# Substitutions in a minibinder against a Fes1 domain-containing protein

The target is the nucleotide exchange factor Fes1 domain-containing protein from Orectolobiformes.

Target sequence: MQPPFLPLLLGLVREQAAGLLEFVDRDGFSVLMRAMQSGIEKLKVKAAFLLQNLLISNPEHKDVLCSMGMVQQLVALIQTEHDSFHEHVLGALCSLVTDFPRGVRQCQELELGLEDILLERSQMLKDQEEFREELEFCEHLLQTCFSQPEEHGMDR

Starting binder sequence: DELRRIKTSLETALNEAKIAKDLIEYEIEESEEDDDEEQEEKREELREALRYIQNIIAFIEFIILLVEEEIEEEEQ

Backbone model:
Amino acid sequence: MQPPFLPLLLGLVREQAAGLLEFVDRDGFSVLMRAMQSGIEKLKVKAAFLLQNLLISNPEHKDVLCSMGMVQQLVALIQTEHDSFHEHVLGALCSLVTDFPRGVRQCQELELGLEDILLERSQMLKDQEEFREELEFCEHLLQTCFSQPEEHGMDR
Amino acid sequence: DELRRIKTSLETALNEAKIAKDLIEYEIEESEEDDDEEQEEKREELREALRYIQNIIAFIEFIILLVEEEIEEEEQ
Repeated sequence: MQPPFLPLLLGLVREQAAGLLEFVDRDGFSVLMRAMQSGIEKLKVKAAFLLQNLLISNPEHKDVLCSMGMVQQLVALIQTEHDSFHEHVLGALCSLVTDFPRGVRQCQELELGLEDILLERSQMLKDQEEFREELEFCEHLLQTCFSQPEEHGMDR
Repeated sequence: DELRRIKTSLETALNEAKIAKDLIEYEIEESEEDDDEEQEEKREELREALRYIQNIIAFIEFIILLVEEEIEEEEQ
């Protein structure tokens, strides 16, 4: 590694980091929502992936996301024909319900029908190794938002 | 044209961010044999840097797609 290369690398990364901060500060989540609503599959995939990453690193944005209707948008995305990118959508939903009661309450809204969607998807993905992470996100959402009372043992 | 120059610049930045990511990951792996408290604190700082660079990579990838879509619209 040459010394002139390292300072250039740091400079380029710093410029993109400033761009990311400005993106978040200047209503970037609205851009992500519009990309998710687009008819362009590649944009939906990368928007979902970026959102998932931002929620892991920046949990303070959960209130803004709930206020703008992101929970409803994410649920709408998984109601399309199953696609592998739905893993990222479910991962973002998991982040929105982690230690965040407002996100849980929005996921519980009866008009979303999320519990039935998750139960049906869990059954569809059962025993498919390639979708193991997506299945784990579904189970996490079910446990966090729709956990059952103590079992009787009769419904097994 | 201007959009293609922007895309090339972003692709360069993406490659450099991925190199930085690989270097951070390698340094974390190199230090895992050392259990002392000072080394664990340094590993945590590296993990924070790793999360940060991963966000930058995801951001650049998304912006490249936006630029690509704009290029396609202009060619239609």

All structures and binding effects here are model predictions, and experiments might show otherwise.

## Trial 1: Asn55 to Ala, Phe59 to His

Asn55 to Ala with Phe59 to His, both in the binder's second helix, is a predicted downgrade to binding. In the starting design, which serves as the reference, Asn55 hydrogen-bonds to target Ser57, and Phe59 lies against target Gly19, Leu20, Phe23 and Leu50. The variant cannot be placed reliably, perhaps because polar histidine suits that hydrophobic patch poorly.

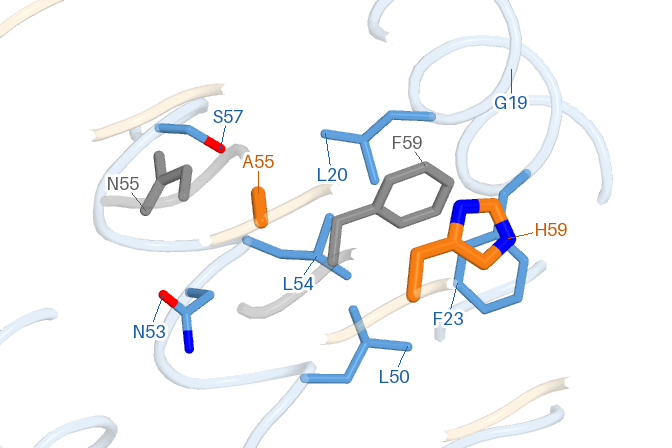
Phe59 to His and Asn55 to Ala near target Leu20, Phe23 and Asn53, with old side chains gray, new ones orange and target residues blue. Only one of the repeated predictions is pictured each time, with dashes for its possible hydrogen bonds; the description keeps to bonds found in a majority of the models.

## Trial 2: Ala13 to Leu, Leu66 to Trp

With Ala13 to Leu and Leu66 to Trp, predicted binding goes down. In the reference, Ala13 of the first helix touches target Gln16, and Leu66 rests on target Leu43. Both replacements add bulk, so crowding is plausible, but the variant has no dependable binding geometry to inspect.

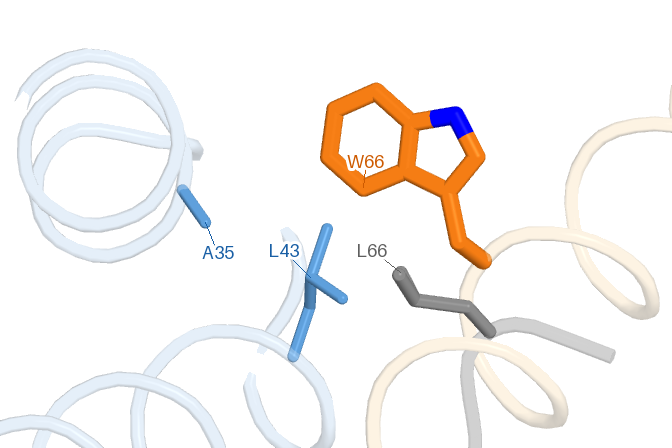
Leu66 to Trp beside target Ala35 and Leu43.

## Trial 3: Asn55 to Ala, Glu69 to Val

Once Asn55 to Ala and Glu69 to Val are introduced, the design is predicted to bind more tightly and becomes the reference. Ala55 keeps target Asn53 but loses the hydrogen bond to target Ser57, whose backbone now bonds with binder Tyr52. Val69 gives up target Leu43 and retains Ile40, a nonpolar neighbor that probably suits valine better than glutamate. Since Ala55 is tolerated here, His59 is the likelier liability in trial 1.

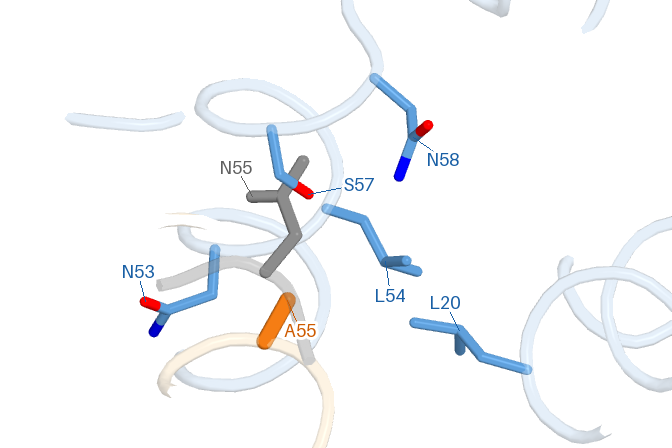
Asn55 to Ala beside target Leu20, Asn53 and Ser57.

## Trial 4: Ala13 to Lys, Leu65 to Trp

Ala13 to Lys with Leu65 to Trp amounts to a large downgrade in predicted binding. Ala13 only grazes target Gln16, whereas Leu65 fits against target Lys42, Leu43 and Lys46. No reliable complex emerges. Tryptophan may be too large for that site, or the added lysine may be at fault.

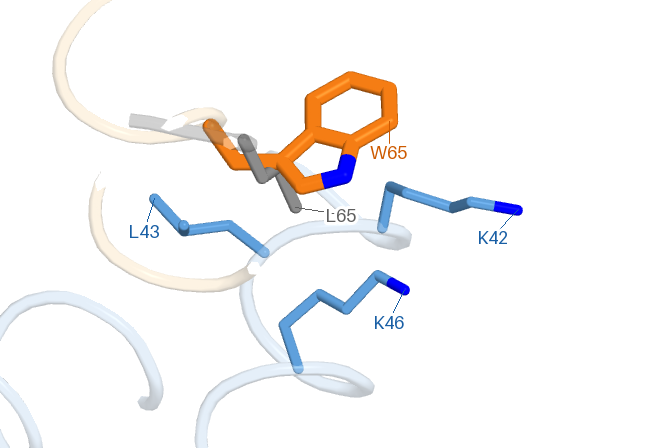
Leu65 to Trp beside target Lys42, Leu43 and Lys46.

## Trial 5: Ile53 to Leu, Phe59 to His

For Ile53 to Leu and Phe59 to His, predicted binding falls sharply. Ile53 has only marginal contact with target Val13, and its replacement is conservative. His59 again accompanies an uncertain placement, strengthening the inference that the patch around target Leu20 and Phe23 needs a more hydrophobic ring.

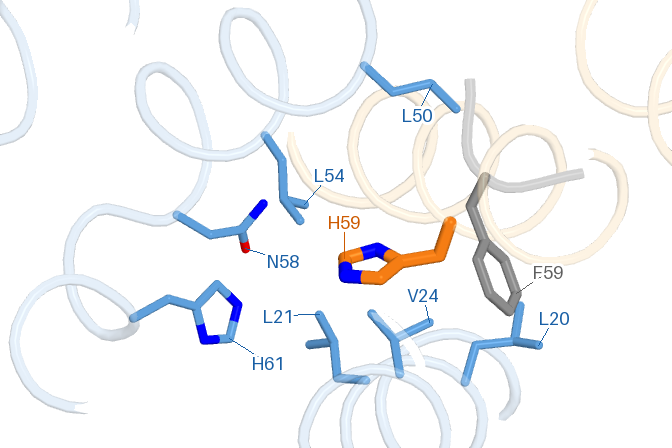
Phe59 to His with target Leu20, Leu50 and Leu54.

## Trial 6: Ala20 to Thr, Gln54 to Asn

After Ala20 to Thr and Gln54 to Asn, the binder is predicted to be tighter, and both are carried forward. Ala20 has no consistent contact, but Thr20 meets target Leu12 and hydrogen-bonds to target Gln16, as befits a side chain with both methyl and hydroxyl groups. Binder Ile24 and Glu27 also reach target Leu9 and Phe5, respectively. Position 54 still only brushes target Asn53, so threonine is the likelier contributor, although it is not tested alone.

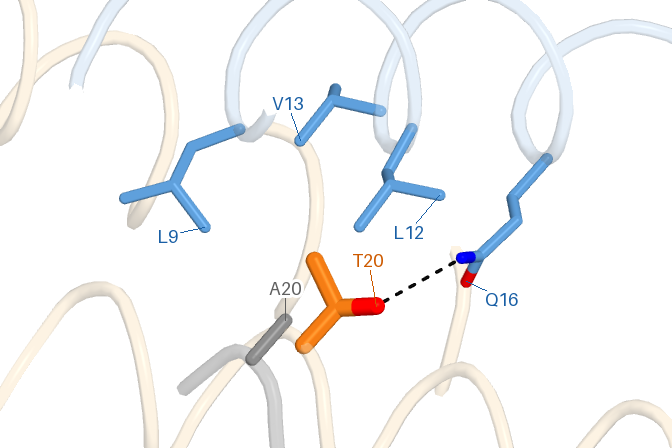
Ala20 to Thr near target Leu12 and Gln16.

## Trial 7: Glu16 to Arg, Leu66 to Phe

Glu16 to Arg with Leu66 to Phe counts as a predicted downgrade. Arg16 makes fuller contact with target Gln16 than glutamate does, but Phe66 nearly loses target Leu43. Together with Trp66 in trial 2, this suggests that rigid rings fit position 66 poorly.

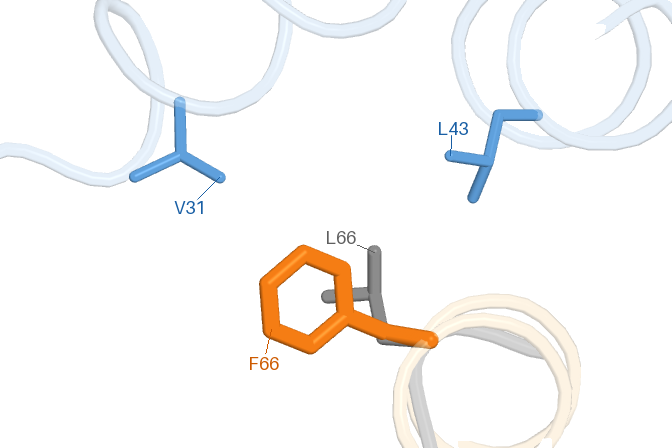
Leu66 to Phe beside target Val31 and Leu43.

## Trial 8: Glu16 to Leu, Tyr52 to Asn, Ile53 to Val, Leu65 to His

With Glu16 to Leu, Tyr52 to Asn, Ile53 to Val and Leu65 to His, predicted binding drops steeply. In the reference, Tyr52 hydrogen-bonds to target Asn58, Ile53 contacts target Val13, and Leu65 sits by target Leu43, while Glu16 makes little contact. Shortening two contact residues and making a third polar may remove too much support, but the modelled complex is too uncertain to tell.

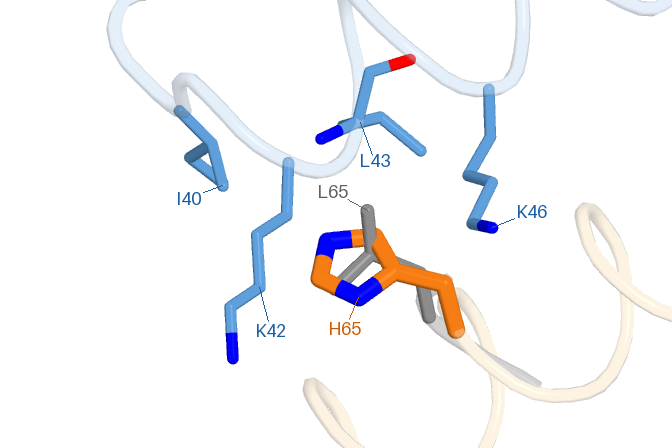
Leu65 to His near target Lys42, Leu43 and Lys46.

## Trial 9: Glu45 to Leu, Ile56 to Val, Phe59 to Tyr, Leu66 to Met

Once Glu45 to Leu, Ile56 to Val, Phe59 to Tyr and Leu66 to Met are in place, predicted binding is tighter, giving a new reference. Tyr59 preserves the ring's contacts and adds a hydrogen bond to the backbone of target Gly19. Flexible Met66 shifts from target Leu43 to Val31. Leu45 offers target Leu6 a nonpolar partner, and Val56 stays on target Gln16 and Ala17. The gain belongs to the group as a whole.

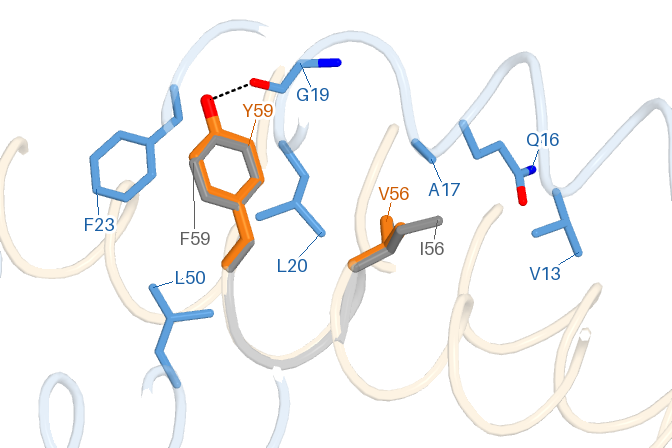
Phe59 to Tyr and Ile56 to Val near target Gln16, Gly19 and Phe23.

## Trial 10: Lys42 to Glu, Ala49 to Leu, Asn54 to Ser, Tyr59 to His

The set of Lys42 to Glu, Ala49 to Leu, Asn54 to Ser and Tyr59 to His is a large predicted downgrade. In the reference, binder Lys42 lies on target Leu6, while Ala49 and Asn54 touch the target only lightly. As with every His59 variant, no trustworthy placement results, which points to histidine without excluding the other substitutions.

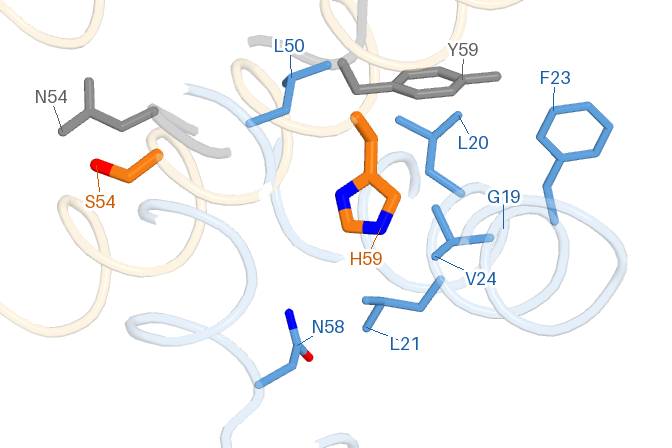
Tyr59 to His and Asn54 to Ser with target Gly19, Leu20 and Phe23.

## Trial 11: Ile60 to Tyr, Leu65 to Ala

For Ile60 to Tyr and Leu65 to Ala, predicted binding goes up, and the pair joins the reference. Tyr60 just reaches target Gln16, where Ile60 has no stable contact. Ala65 gives up target Leu43 and Lys46 but keeps target Lys42, which now forms salt bridges with binder Glu68 and Glu72. The smaller side chain may leave room for those charges to pair.

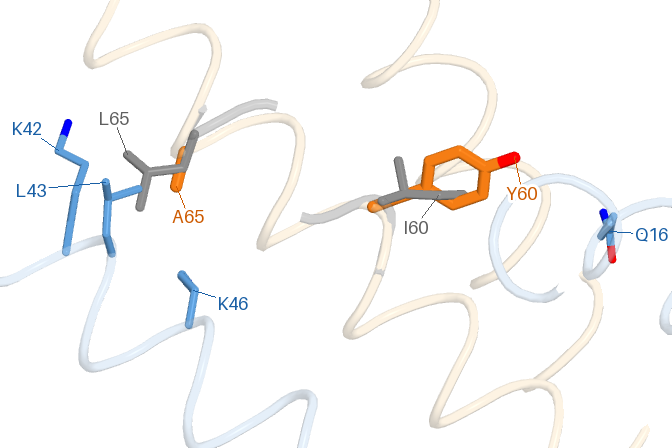
Leu65 to Ala and Ile60 to Tyr with target Lys42, Lys46 and Gln16.

## Trial 12: Glu16 to Asp, Asp36 to Ser

After Glu16 to Asp and Asp36 to Ser, predicted binding is neither tighter nor weaker, and the reference stands. Residue 16 bonds to target Gln16 through its backbone, which shortening the side chain leaves intact. Residue 36 occupies a loop without lasting target contact in either form.

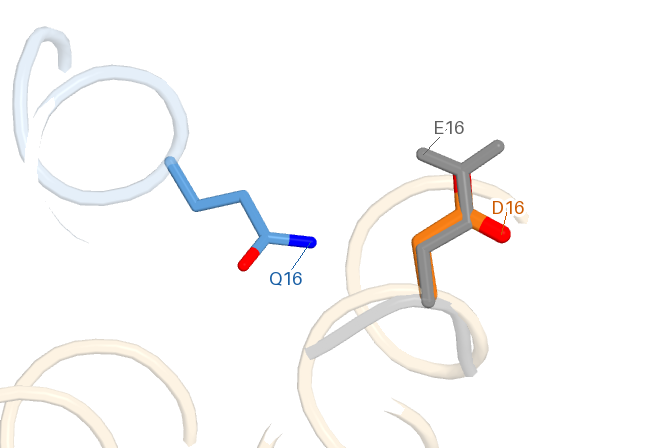
Glu16 to Asp beside target Gln16.

## Trial 13: Leu46 to Ile, Ala58 to Glu

Leu46 to Ile with Ala58 to Glu is a downgrade to predicted binding. Residue 46 stays on target Leu6, and residue 58 on target Phe49, Leu50 and Asn53, so lost contacts do not explain it. A larger, charged side chain against that mostly nonpolar surface is a possible cause.

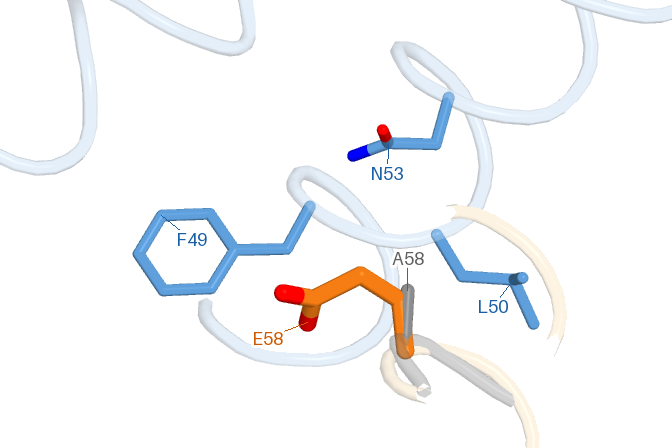
Ala58 to Glu beside target Phe49, Leu50 and Asn53.

## Trial 14: Ala58 to Ile, Tyr59 to Met

With Ala58 to Ile and Tyr59 to Met, predicted binding goes far down. Ile58 keeps alanine's partners, and Met59 keeps tyrosine's while adding target Leu50. However, binder Arg51, Tyr52 and Glu61 lose packing against target Ser57, Asn58 and Lys46, respectively. Extra bulk at 58 or loss of the ring at 59 may unseat the helix.

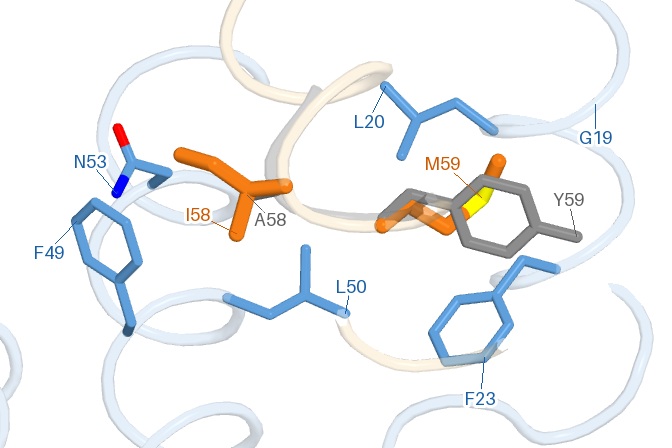
Tyr59 to Met and Ala58 to Ile near target Phe23, Phe49 and Leu50.

## Trial 15: Arg51 to Gln, Ala55 to Val, Val56 to Leu, Val69 to Ile

Once Arg51 to Gln, Ala55 to Val, Val56 to Leu and Val69 to Ile are introduced, the binder is predicted to be much weaker. Val55 and Leu56 both reach target Leu20, but Gln51 largely withdraws from target Ile56 and Ser57, and Ile69 loses target Lys42. The hydrogen bond from Thr20 to target Gln16 also disappears. Added bulk in mid-helix may wedge the surfaces apart.

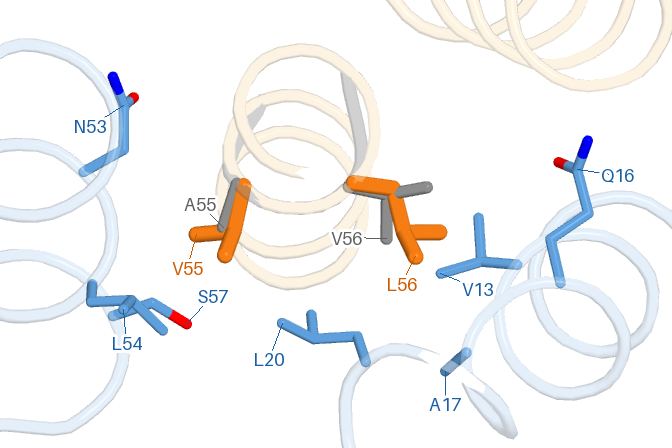
Ala55 to Val and Val56 to Leu near target Ala17, Leu20 and Asn53.

## Trial 16: Glu16 to Leu, Ala55 to Leu

Glu16 to Leu with Ala55 to Leu represents a large predicted downgrade. Leu16 touches target Gln16 without the former backbone hydrogen bond. Like Val55, Leu55 extends to target Leu20 and Leu54, while binder Tyr52 and Ile53 again lose packing on target Asn58 and Gln16. The repetition suggests that filling position 55 displaces its neighbors.

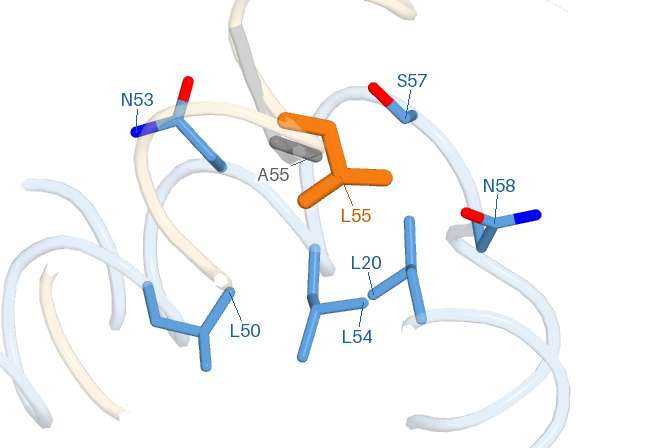
Ala55 to Leu beside target Leu20, Asn53 and Leu54.

## Trial 17: Ala17 to Gln, Phe62 to Tyr

For Ala17 to Gln and Phe62 to Tyr, predicted binding declines. Gln17 gains a hydrogen bond to target Gln16. Phe62, however, fills a pocket lined by target Phe23, Val31, Leu32, Ala35, Lys46, Ala47 and Leu50, and Tyr62 loses the first two. Binder Met66 also leaves target Val31. This largely hydrophobic pocket probably accommodates a hydroxyl poorly.

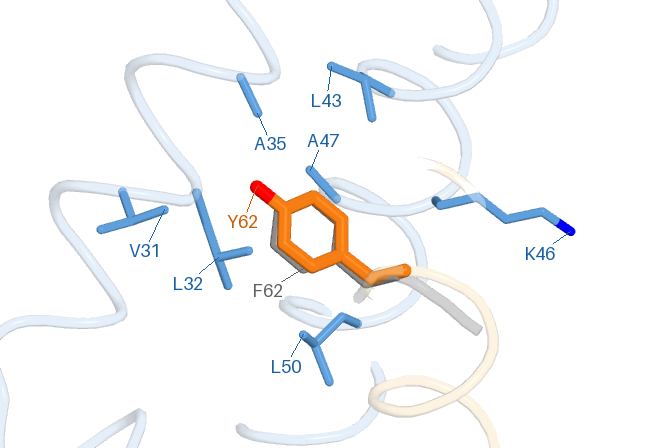
Phe62 to Tyr among target Val31, Leu32, Ala35 and Leu50.

## Trial 18: Arg51 to Tyr, Glu61 to Tyr

After Arg51 to Tyr and Glu61 to Tyr, predicted binding is about the same, so neither is retained. Tyr51 covers target Ile56 and Ser57 as arginine does. Tyr61 rests on target Lys46 without the salt bridge, suggesting that this charge pair is replaceable, unless the two substitutions offset each other.

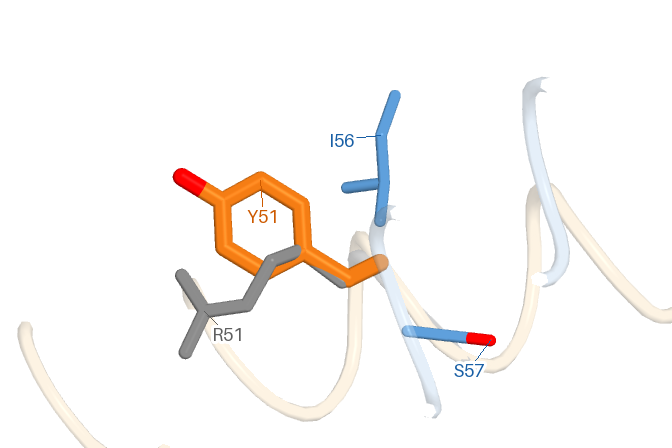
Arg51 to Tyr beside target Ile56 and Ser57.

## Trial 19: Glu16 to Arg, Arg51 to Leu, Ala65 to Pro, Glu72 to Tyr

The combination of Glu16 to Arg, Arg51 to Leu, Ala65 to Pro and Glu72 to Tyr is a predicted downgrade. Arg16 trades the backbone bond to target Gln16 for a salt bridge with target Glu15, and Leu51 preserves arginine's contacts. Tyr72 forfeits the salt bridge to target Lys42. Pro65 still touches that lysine but may distort the helix, consistent with Val69 losing target Leu43.

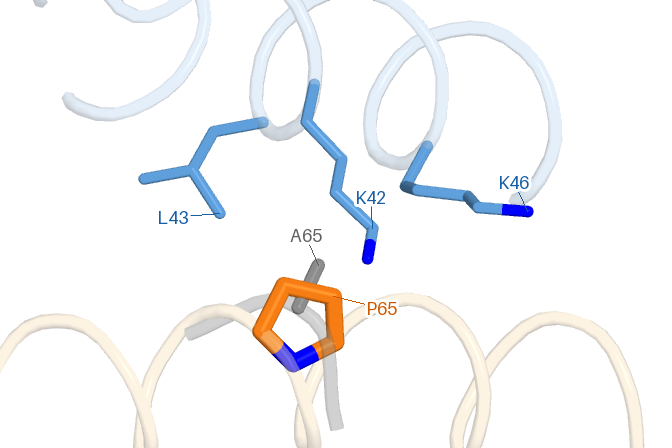
Ala65 to Pro near target Lys42, Leu43 and Lys46.

## Final design

The best design is the reference from trial 11. It combines the substitutions of trials 3, 6, 9 and 11, has a confidently modelled interface, and is predicted to bind far better than the starting design.

Final binder sequence: DELRRIKTSLETALNEAKITKDLIEYEIEESEEDDDEEQEEKRELLREALRYINAVIAYYEFIIAMVEVEIEEEEQ

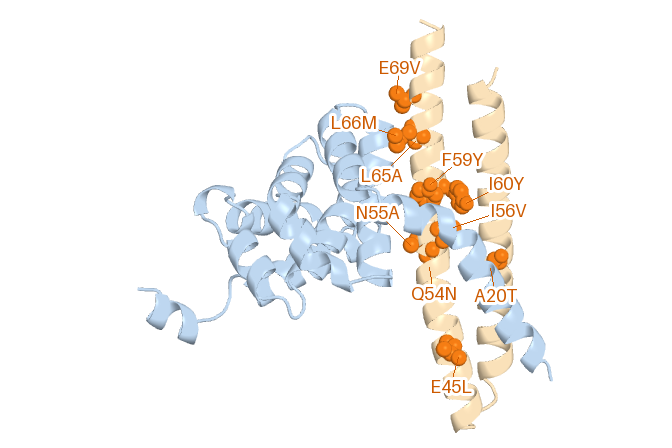
The final complex, with the target pale blue, the binder pale orange and side chains that differ from the start as orange spheres.

## What the target wants from a binder

The predictions favor a hydrophobic core on the binder's second helix, although every substitution is tested in combination and individual preferences remain inferences. Phe62 fills the pocket around target Val31, Leu32 and Leu50, while Tyr or Phe at 59 covers target Leu20 and Phe23. Small residues at 55, 58 and 65 appear to let the helix sit close. Val56, Met66 and Val69 supply moderate nonpolar bulk.

At the edges, the predictions favor Thr20 bonding to target Gln16, Tyr52 bonding to target Asn58, and Glu68 and Glu72 pairing with target Lys42. Positions 51 and 61 appear more permissive.

They disfavor histidine or methionine at 59, a hydroxyl at 62, bulkier side chains at 55 and 58, rings at 65 or 66, and proline within the contact helix.